Designing a nanobody against bacterial DNA polymerase subunit beta

The chemical problem at this site was to cover an oily patch while also satisfying the polar groups beside it. The target, given as bacterial DNA polymerase subunit beta and possibly just one domain of it, offered hydrophobic helical side chains next to a strand and a loop bearing charges and backbone hydrogen-bonding groups. All structures and binding effects described here were computed, and none was measured in an experiment.

The target sequence was: MRAYIWDIPIPQQRVRDFCQRWKIAELSLFGSVLREDFGPDSDVDVLVTFSNDAQWSLYEWVEMIAELREIFGRDVDLLSRQSLRNPFRRHEILKTRETLYAA

The starting nanobody was: QVQLVESGGGLVQAGGSLRLSCAASGYDVDDADNGWFRQAPGKEREGVAAMEWDGPSPLYADSVKGRFTISRDKGKNTVYLQMDSLKPEDTATYYCAALADPGGGGLKLQWGQGTQVTVSS

Backbone model:
């Protein structure tokens, strides 16, 4: 499991607590954060799979993203696996992701 | 690509009205959750109004209920915030936001750049 984003340690307990509070079954990183071209101004791309009973709307998404920003020390782009319907983008993200939490 | 552009802000006297517009491109406003947030200097950003794509009724912050109305116009692909009976406490930068899934690329939160509303005594 990845221990650092750039030079910032990943707070594993905070990630687990976040996922449990928001009914997240899996949380993964994807995109530039997993590559050497990730820089100090880069956003962290986060993919989540929600449990079937999670029903979150705009206000909750804003809150989730704000919490993730505090956890990772960076701006966060949050994406839901359940909403990935484009087969080419879905395949690429799922092939290249690195999982930080699985329930 | 999704873009949200707010307009309609300005200076208004207490008791007055403004209508904010959020022109959307890259998605259909009827297929997204849309909302308005605001942030005053030195305060955290707060939700003002929201309209879910499949929801029956808009949601409002308690501080604006009865005074503000969110709506959308599919033909113009625009989300509105009608603000009546404005108070100095409503002074803030107002941002529109959308939770949208253009092209099936995944549900993602998008923000506009904001429009200033100033309510004078």

Residues were numbered sequentially along each chain, without an antibody numbering scheme. At the start, the binder's Phe37, Ala50, Leu99, Leu109 and Trp111 together covered the target's Leu58, Tyr59, Trp61, Val62 and Ile65. The binder's CDR3 loop also formed backbone hydrogen bonds to target Ser83, Arg85, Asn86 and Arg89, and its Lys108 paired with target Asp77. Every mutation was made in the binder, on the running best, initially this starting design.

The first round tried Gly106→Tyr in CDR3, which ranked worse and was dropped. The glycine had only brushed target Leu79, Ser83 and Leu84, whereas the ring rested against Leu79 and Arg89. However, binder Gly104 lost its backbone bonds to target Arg85 and Asn86, and Leu99 left target Leu58. The added contacts, including a Gly105 backbone bond to target Arg85, apparently did not repay that rearrangement.

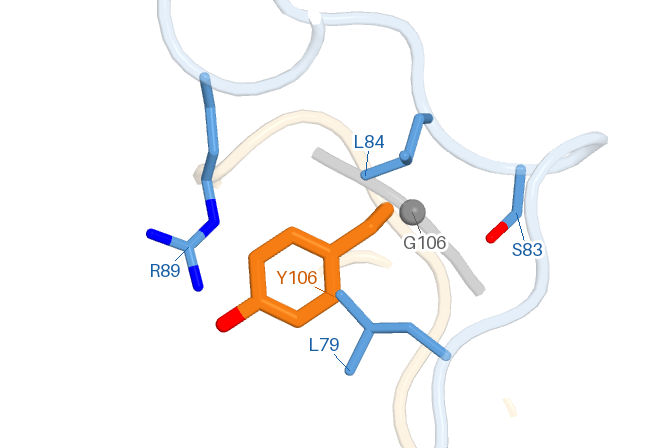
Gly106→Tyr beside target Leu79, Ser83, Leu84 and Arg89, with the old side chain gray, the new one orange and target residues blue. Each close-up shows one of several predicted models, with close polar atoms joined by dashes; the description keeps to bonds found in a majority of the models.

Round two combined Pro58→Leu + Pro102→Val + Gly105→Leu, which was predicted to boost binding and became the running best. Binder positions 58, in CDR2, and 102, in CDR3, had no lasting hold on the target before or after. Position 105 exchanged a backbone bond to target Arg89 for side-chain contact with Asn86 and Arg89. Leucine can lie along an arginine's hydrocarbon stem, a plausible benefit, although no variant isolated it.

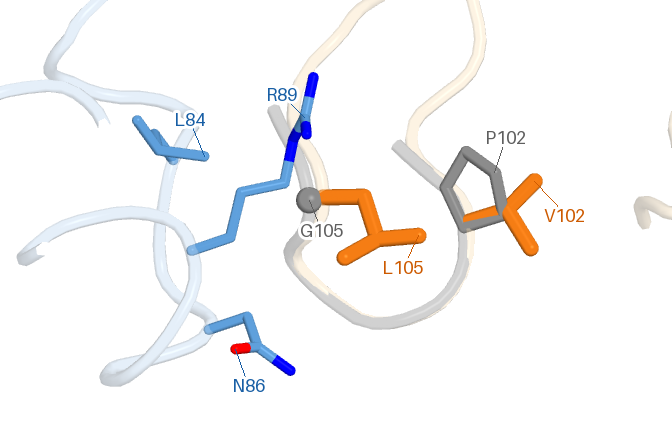
Gly105→Leu + Pro102→Val with target Leu84, Asn86 and Arg89.

Round three, Leu59→Val in CDR2, ranked about the same and was not kept. Both side chains lay against target Tyr59, so either aliphatic group seemed adequate. A new backbone bond from binder Val48 to that tyrosine brought no evident advantage.

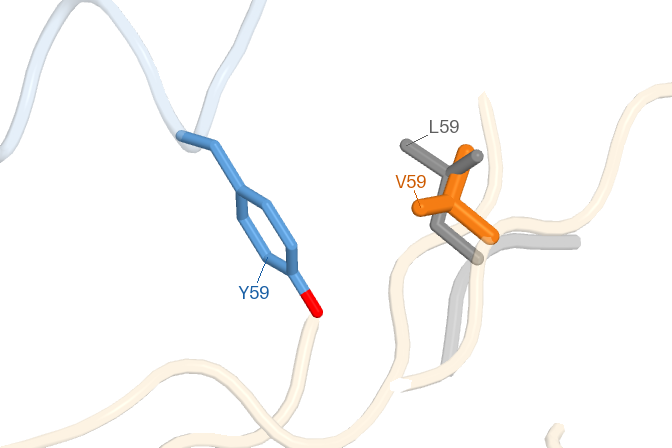
Leu59→Val beside target Tyr59.

With Glu52→Ile in round four, the design was predicted to bind more tightly and became the running best. This CDR2 glutamate had by now only grazed target Ser57. Isoleucine settled against the serine, and binder Asp33 gained contact with target Leu58. A nonpolar group probably suited the rim of the oily patch better than a charge that is costly to strip of water.

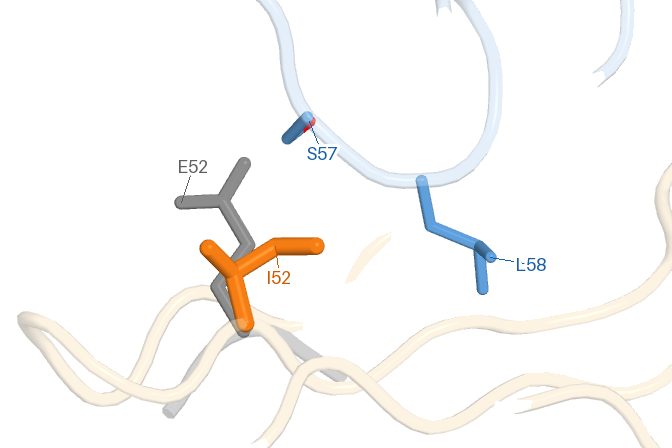
Glu52→Ile near target Ser57 and Leu58.

Round five introduced Ala98→Ile + Gly104→Arg + Gly106→Arg + Leu109→Arg, all in CDR3, and ranked far worse, so it was discarded. The model could not place the binder reliably. Previously, Gly104 had bonded to the backbone of target Arg85 and Asn86, Leu109 had covered target Val62 and Ile65, and the other two had made slight contact. Charge on the hydrophobic patch and bulk in the loop were both suspects.

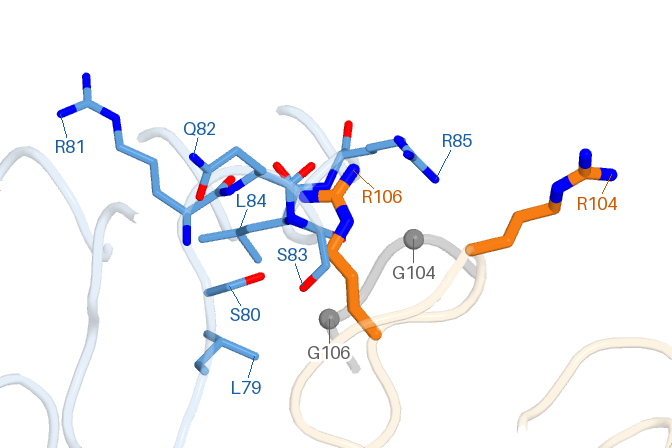
Gly104→Arg + Gly106→Arg, overlaid on the earlier pose, with target residues Leu79 through Arg85.

In round six, Leu107→Pro left the ranking essentially unchanged and was not adopted. Proline kept this CDR3 position against target Trp61 and Ser83 but lost the backbone bond to Ser83, consistent with its lack of an amide hydrogen. A new bond from the backbone of binder Gly103 to target Asn86 may have compensated.

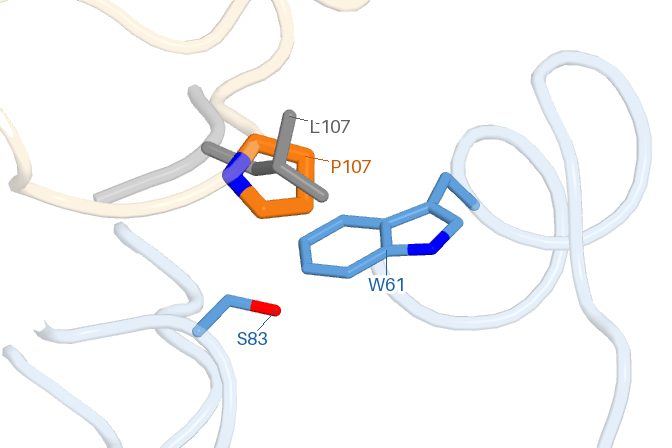
Leu107→Pro beside target Trp61 and Ser83.

Gly35→Pro, in round seven, made the design far less likely to bind, by the model, and was rejected. This CDR1 glycine had scarcely reached target Leu58, and the variant had no dependable placement. So slight a contact did not explain the result, but proline may have distorted the backbone near the binder's Phe37.

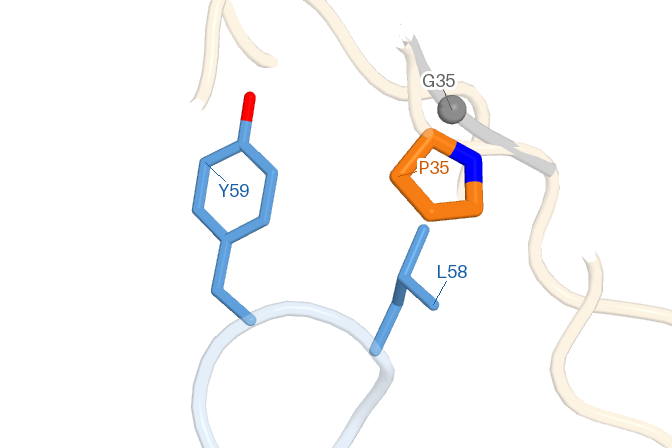
Gly35→Pro, overlaid on the earlier pose, near target Leu58 and Tyr59.

Round eight tested Ile52→His + Leu59→Val + Leu99→Met + Leu109→Trp, and the predicted effect was strongly negative. With its binding geometry unresolved, the variant was set aside. Val59 alone had been tolerated earlier, which pointed toward the other mutations. These replaced aliphatic groups that had fitted against target Ser57, Leu58, Trp61, Val62 and Ile65, suggesting that shape mattered as well as oiliness.

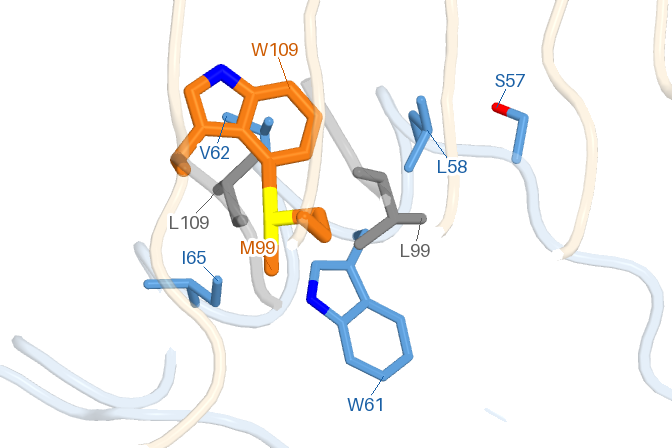
Leu109→Trp + Leu99→Met with target Ser57, Leu58, Trp61, Val62 and Ile65.

Round nine brought Asp33→Gly + Leu99→Pro + Lys108→Arg, which ranked far worse and was also left behind. No trustworthy complex emerged. In CDR1, Asp33 had hydrogen-bonded to the backbone of target Leu58, while Leu99 had covered target Ser57, Leu58 and Trp61. Losing either could have hurt. Lys108 by then made only marginal contact with target Asp77, and the effect of replacing it could not be separated.

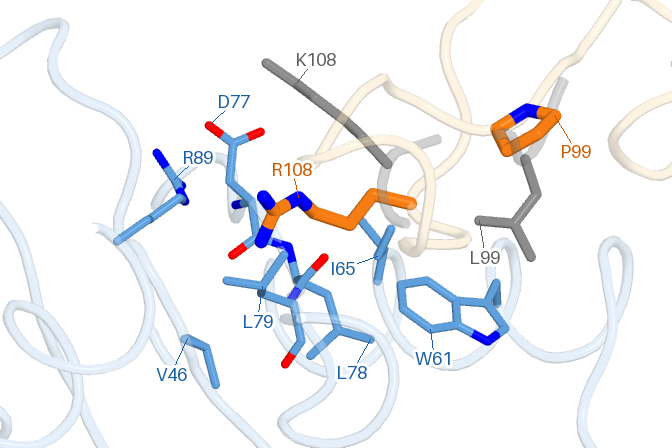
Lys108→Arg + Leu99→Pro, overlaid on the earlier pose, with target Trp61, Ile65, Asp77 and Leu79.

Round ten, Asp33→Phe, was predicted to diminish binding sharply and was not retained. The aspartate had both touched target Leu58 and bonded to its backbone. Phenylalanine could not supply that bond and hardly reached the leucine. Even though binder Lys108 regained its salt bridge to target Asp77, the loss of this polar anchor seemed to dominate.

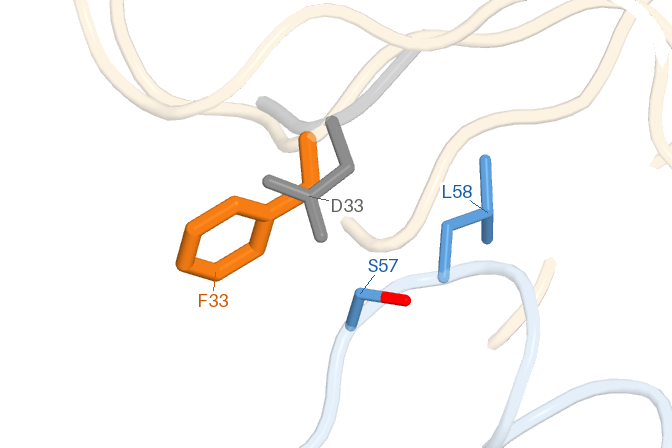
Asp33→Phe near target Ser57 and Leu58.

For Gly106→Asn in round eleven, the ranking was far worse, and glycine stayed. Its light touch on target Leu79, Ser83 and Leu84 gave way to no persistent contact at all. That small loss hardly explained the drop, but together with the tyrosine result it suggested that the loop needed glycine's backbone freedom.

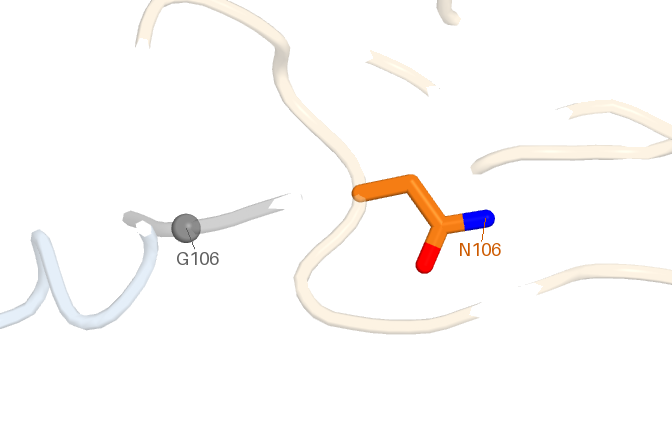
Gly106→Asn, with the old binder overlaid on the new pose and no target residue near enough to draw.

Round twelve made Ala97→Ile + Leu99→Trp + Gly103→Thr + Leu107→Phe, a design predicted to bind far more weakly and not carried forward. Its position on the target was uncertain. All four CDR3 side chains had grown, including both leucines that had met target Trp61 and the small residues near target Leu58 and Asn86. Crowding was a reasonable guess, with no single mutation identifiable as the cause.

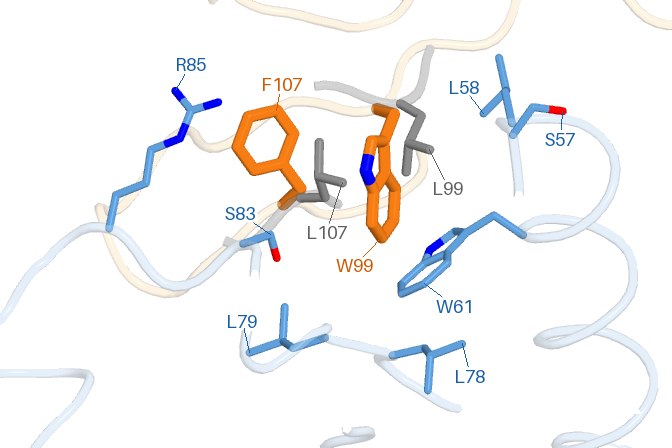
Leu107→Phe + Leu99→Trp with target Ser57, Leu58, Trp61, Leu79 and Ser83.

In round thirteen, Gly106→Ala ranked worse and was dropped. The methyl group firmed up contact with target Leu79 and Leu84, but binder Gly104 lost its backbone bond to target Arg85. As with tyrosine, filling space here appeared to disturb the neighboring backbone pairing.

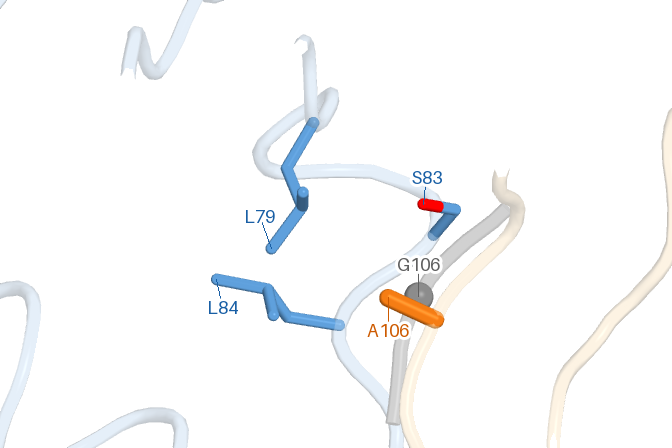
Gly106→Ala beside target Leu79, Ser83 and Leu84.

Round fourteen joined Asp28→Thr + Ala100→Pro + Leu107→Pro + Lys108→Arg, and its predicted effect was positive, making it the running best. Positions 28, in CDR1, and 100, in CDR3, stayed clear of the target. Pro107 retained target Trp61 while giving up Ser83, and target Asn86 gained a bond from Gly103 but lost contact with Leu105. Arg108 formed a salt bridge with target Asp77, which lysine had only skimmed, and lay against Leu79. Since Pro107 alone had been neutral, arginine's reach offered an attractive explanation, though the distant mutations could also have contributed.

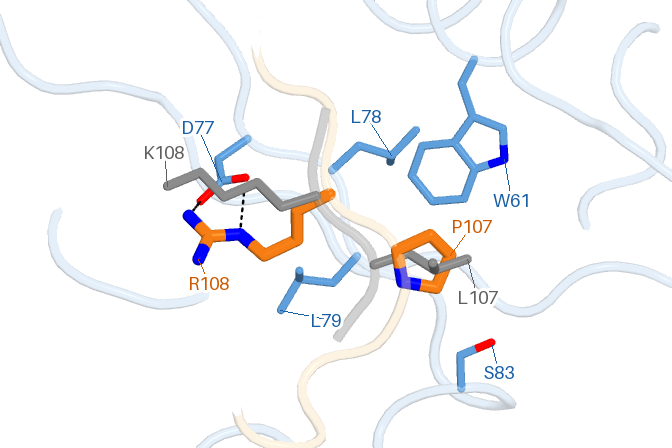
Leu107→Pro + Lys108→Arg with target Trp61, Asp77, Leu79 and Ser83.

Arg108→Tyr, in round fifteen, ranked far worse, so arginine remained. Tyrosine still touched target Asp77 and Leu79 but could not form the salt bridge. Binder Asp33 also let go of target Leu58, and Gly106 lost a backbone bond to target Ser83, despite small gains nearby. The charge pair apparently helped hold the wider interface in register.

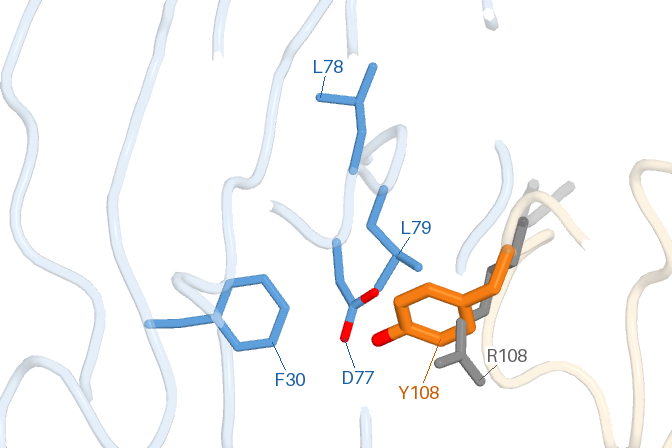
Arg108→Tyr with target Phe30, Asp77, Leu78 and Leu79.

Round sixteen tried Asp33→Asn + Asn34→Glu + Ala50→Thr, which was predicted to diminish binding greatly and was rejected. Asn33 lost the bond to target Leu58's backbone, position 34 stayed peripheral, and Thr50 in CDR2 loosened alanine's contact with target Tyr59. In CDR3, Gly106 lost its bond to target Ser83 and Pro107 slipped off Trp61. The result fitted a need for aspartate at 33, without isolating it.

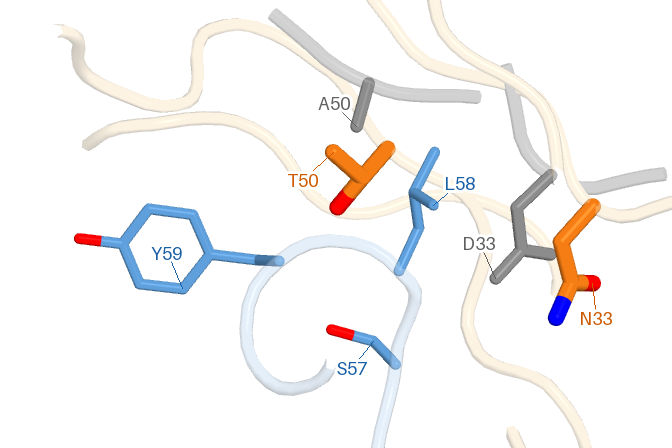
Ala50→Thr + Asp33→Asn with target Ser57, Leu58 and Tyr59.

With Asn34→Gln + Ala97→Gly + Ala98→Leu + Gly103→Ile in round seventeen, the design was much less likely to bind, by the model, and was discarded. No credible arrangement was found. The first three positions had sat at the fringe of target Leu58, while Gly103 had bonded through its backbone to target Asn86. A branched side chain there might have strained the loop, but the cause remained open.

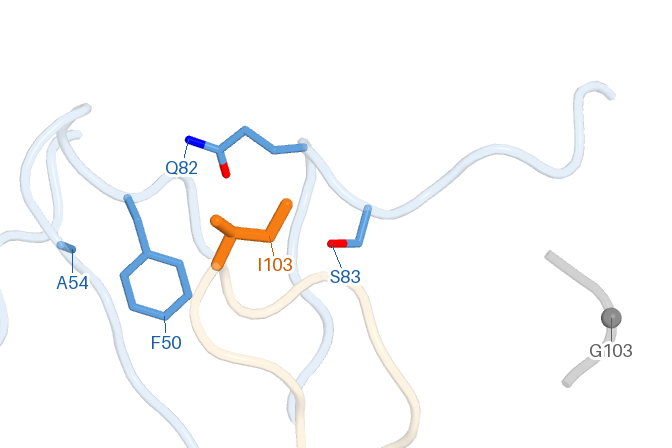
Gly103→Ile, overlaid on the earlier pose, with target Phe50, Ala54, Gln82 and Ser83.

The best design overall came from round fourteen. It ranked far better than the start and had a confidently predicted interface, carrying Asp28→Thr + Glu52→Ile + Pro58→Leu + Ala100→Pro + Pro102→Val + Gly105→Leu + Leu107→Pro + Lys108→Arg.

Its sequence was: QVQLVESGGGLVQAGGSLRLSCAASGYTVDDADNGWFRQAPGKEREGVAAMIWDGPSLLYADSVKGRFTISRDKGKNTVYLQMDSLKPEDTATYYCAALPDVGGLGPRLQWGQGTQVTVSS

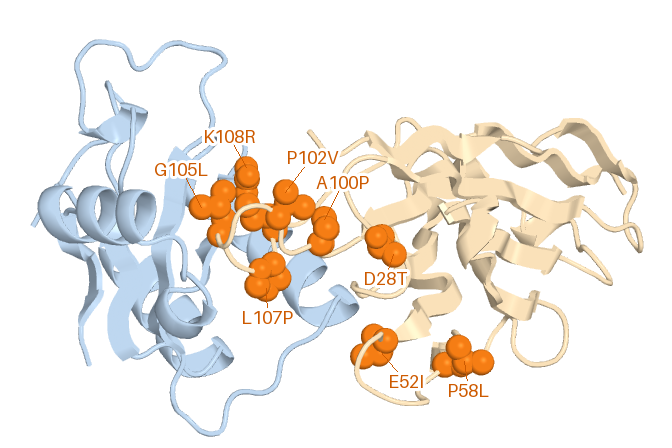
The final complex, with the target pale blue, the binder pale orange and side chains that differ from the start as orange spheres.

The predictions favored a close-fitting nonpolar face over the target's Leu58, Tyr59, Trp61, Val62 and Ile65, supplied by binder Phe37, Ala50, Leu99, Leu109 and Trp111, with leucine or valine at 59 and leucine or proline at 107. At its rim, they favored isoleucine at binder position 52 against target Ser57, and aspartate at 33 to bond with target Leu58's backbone. Arginine at binder position 108 suited target Asp77 and Leu79, while Leu105 against target Arg89 was plausible but never tested alone. The preferred CDR3 kept glycines at 103, 104 and 106, bonding through its backbone to target Ser83, Arg85 and Asn86, with the clearest evidence at 106.

The predictions argued against side chains at binder position 106, proline at 35, and aromatic replacements for Asp33 or Arg108. Less certainly, since those mutations came in groups, they also disfavored replacing Leu99 or Leu109 and enlarging Gly103 or Gly104.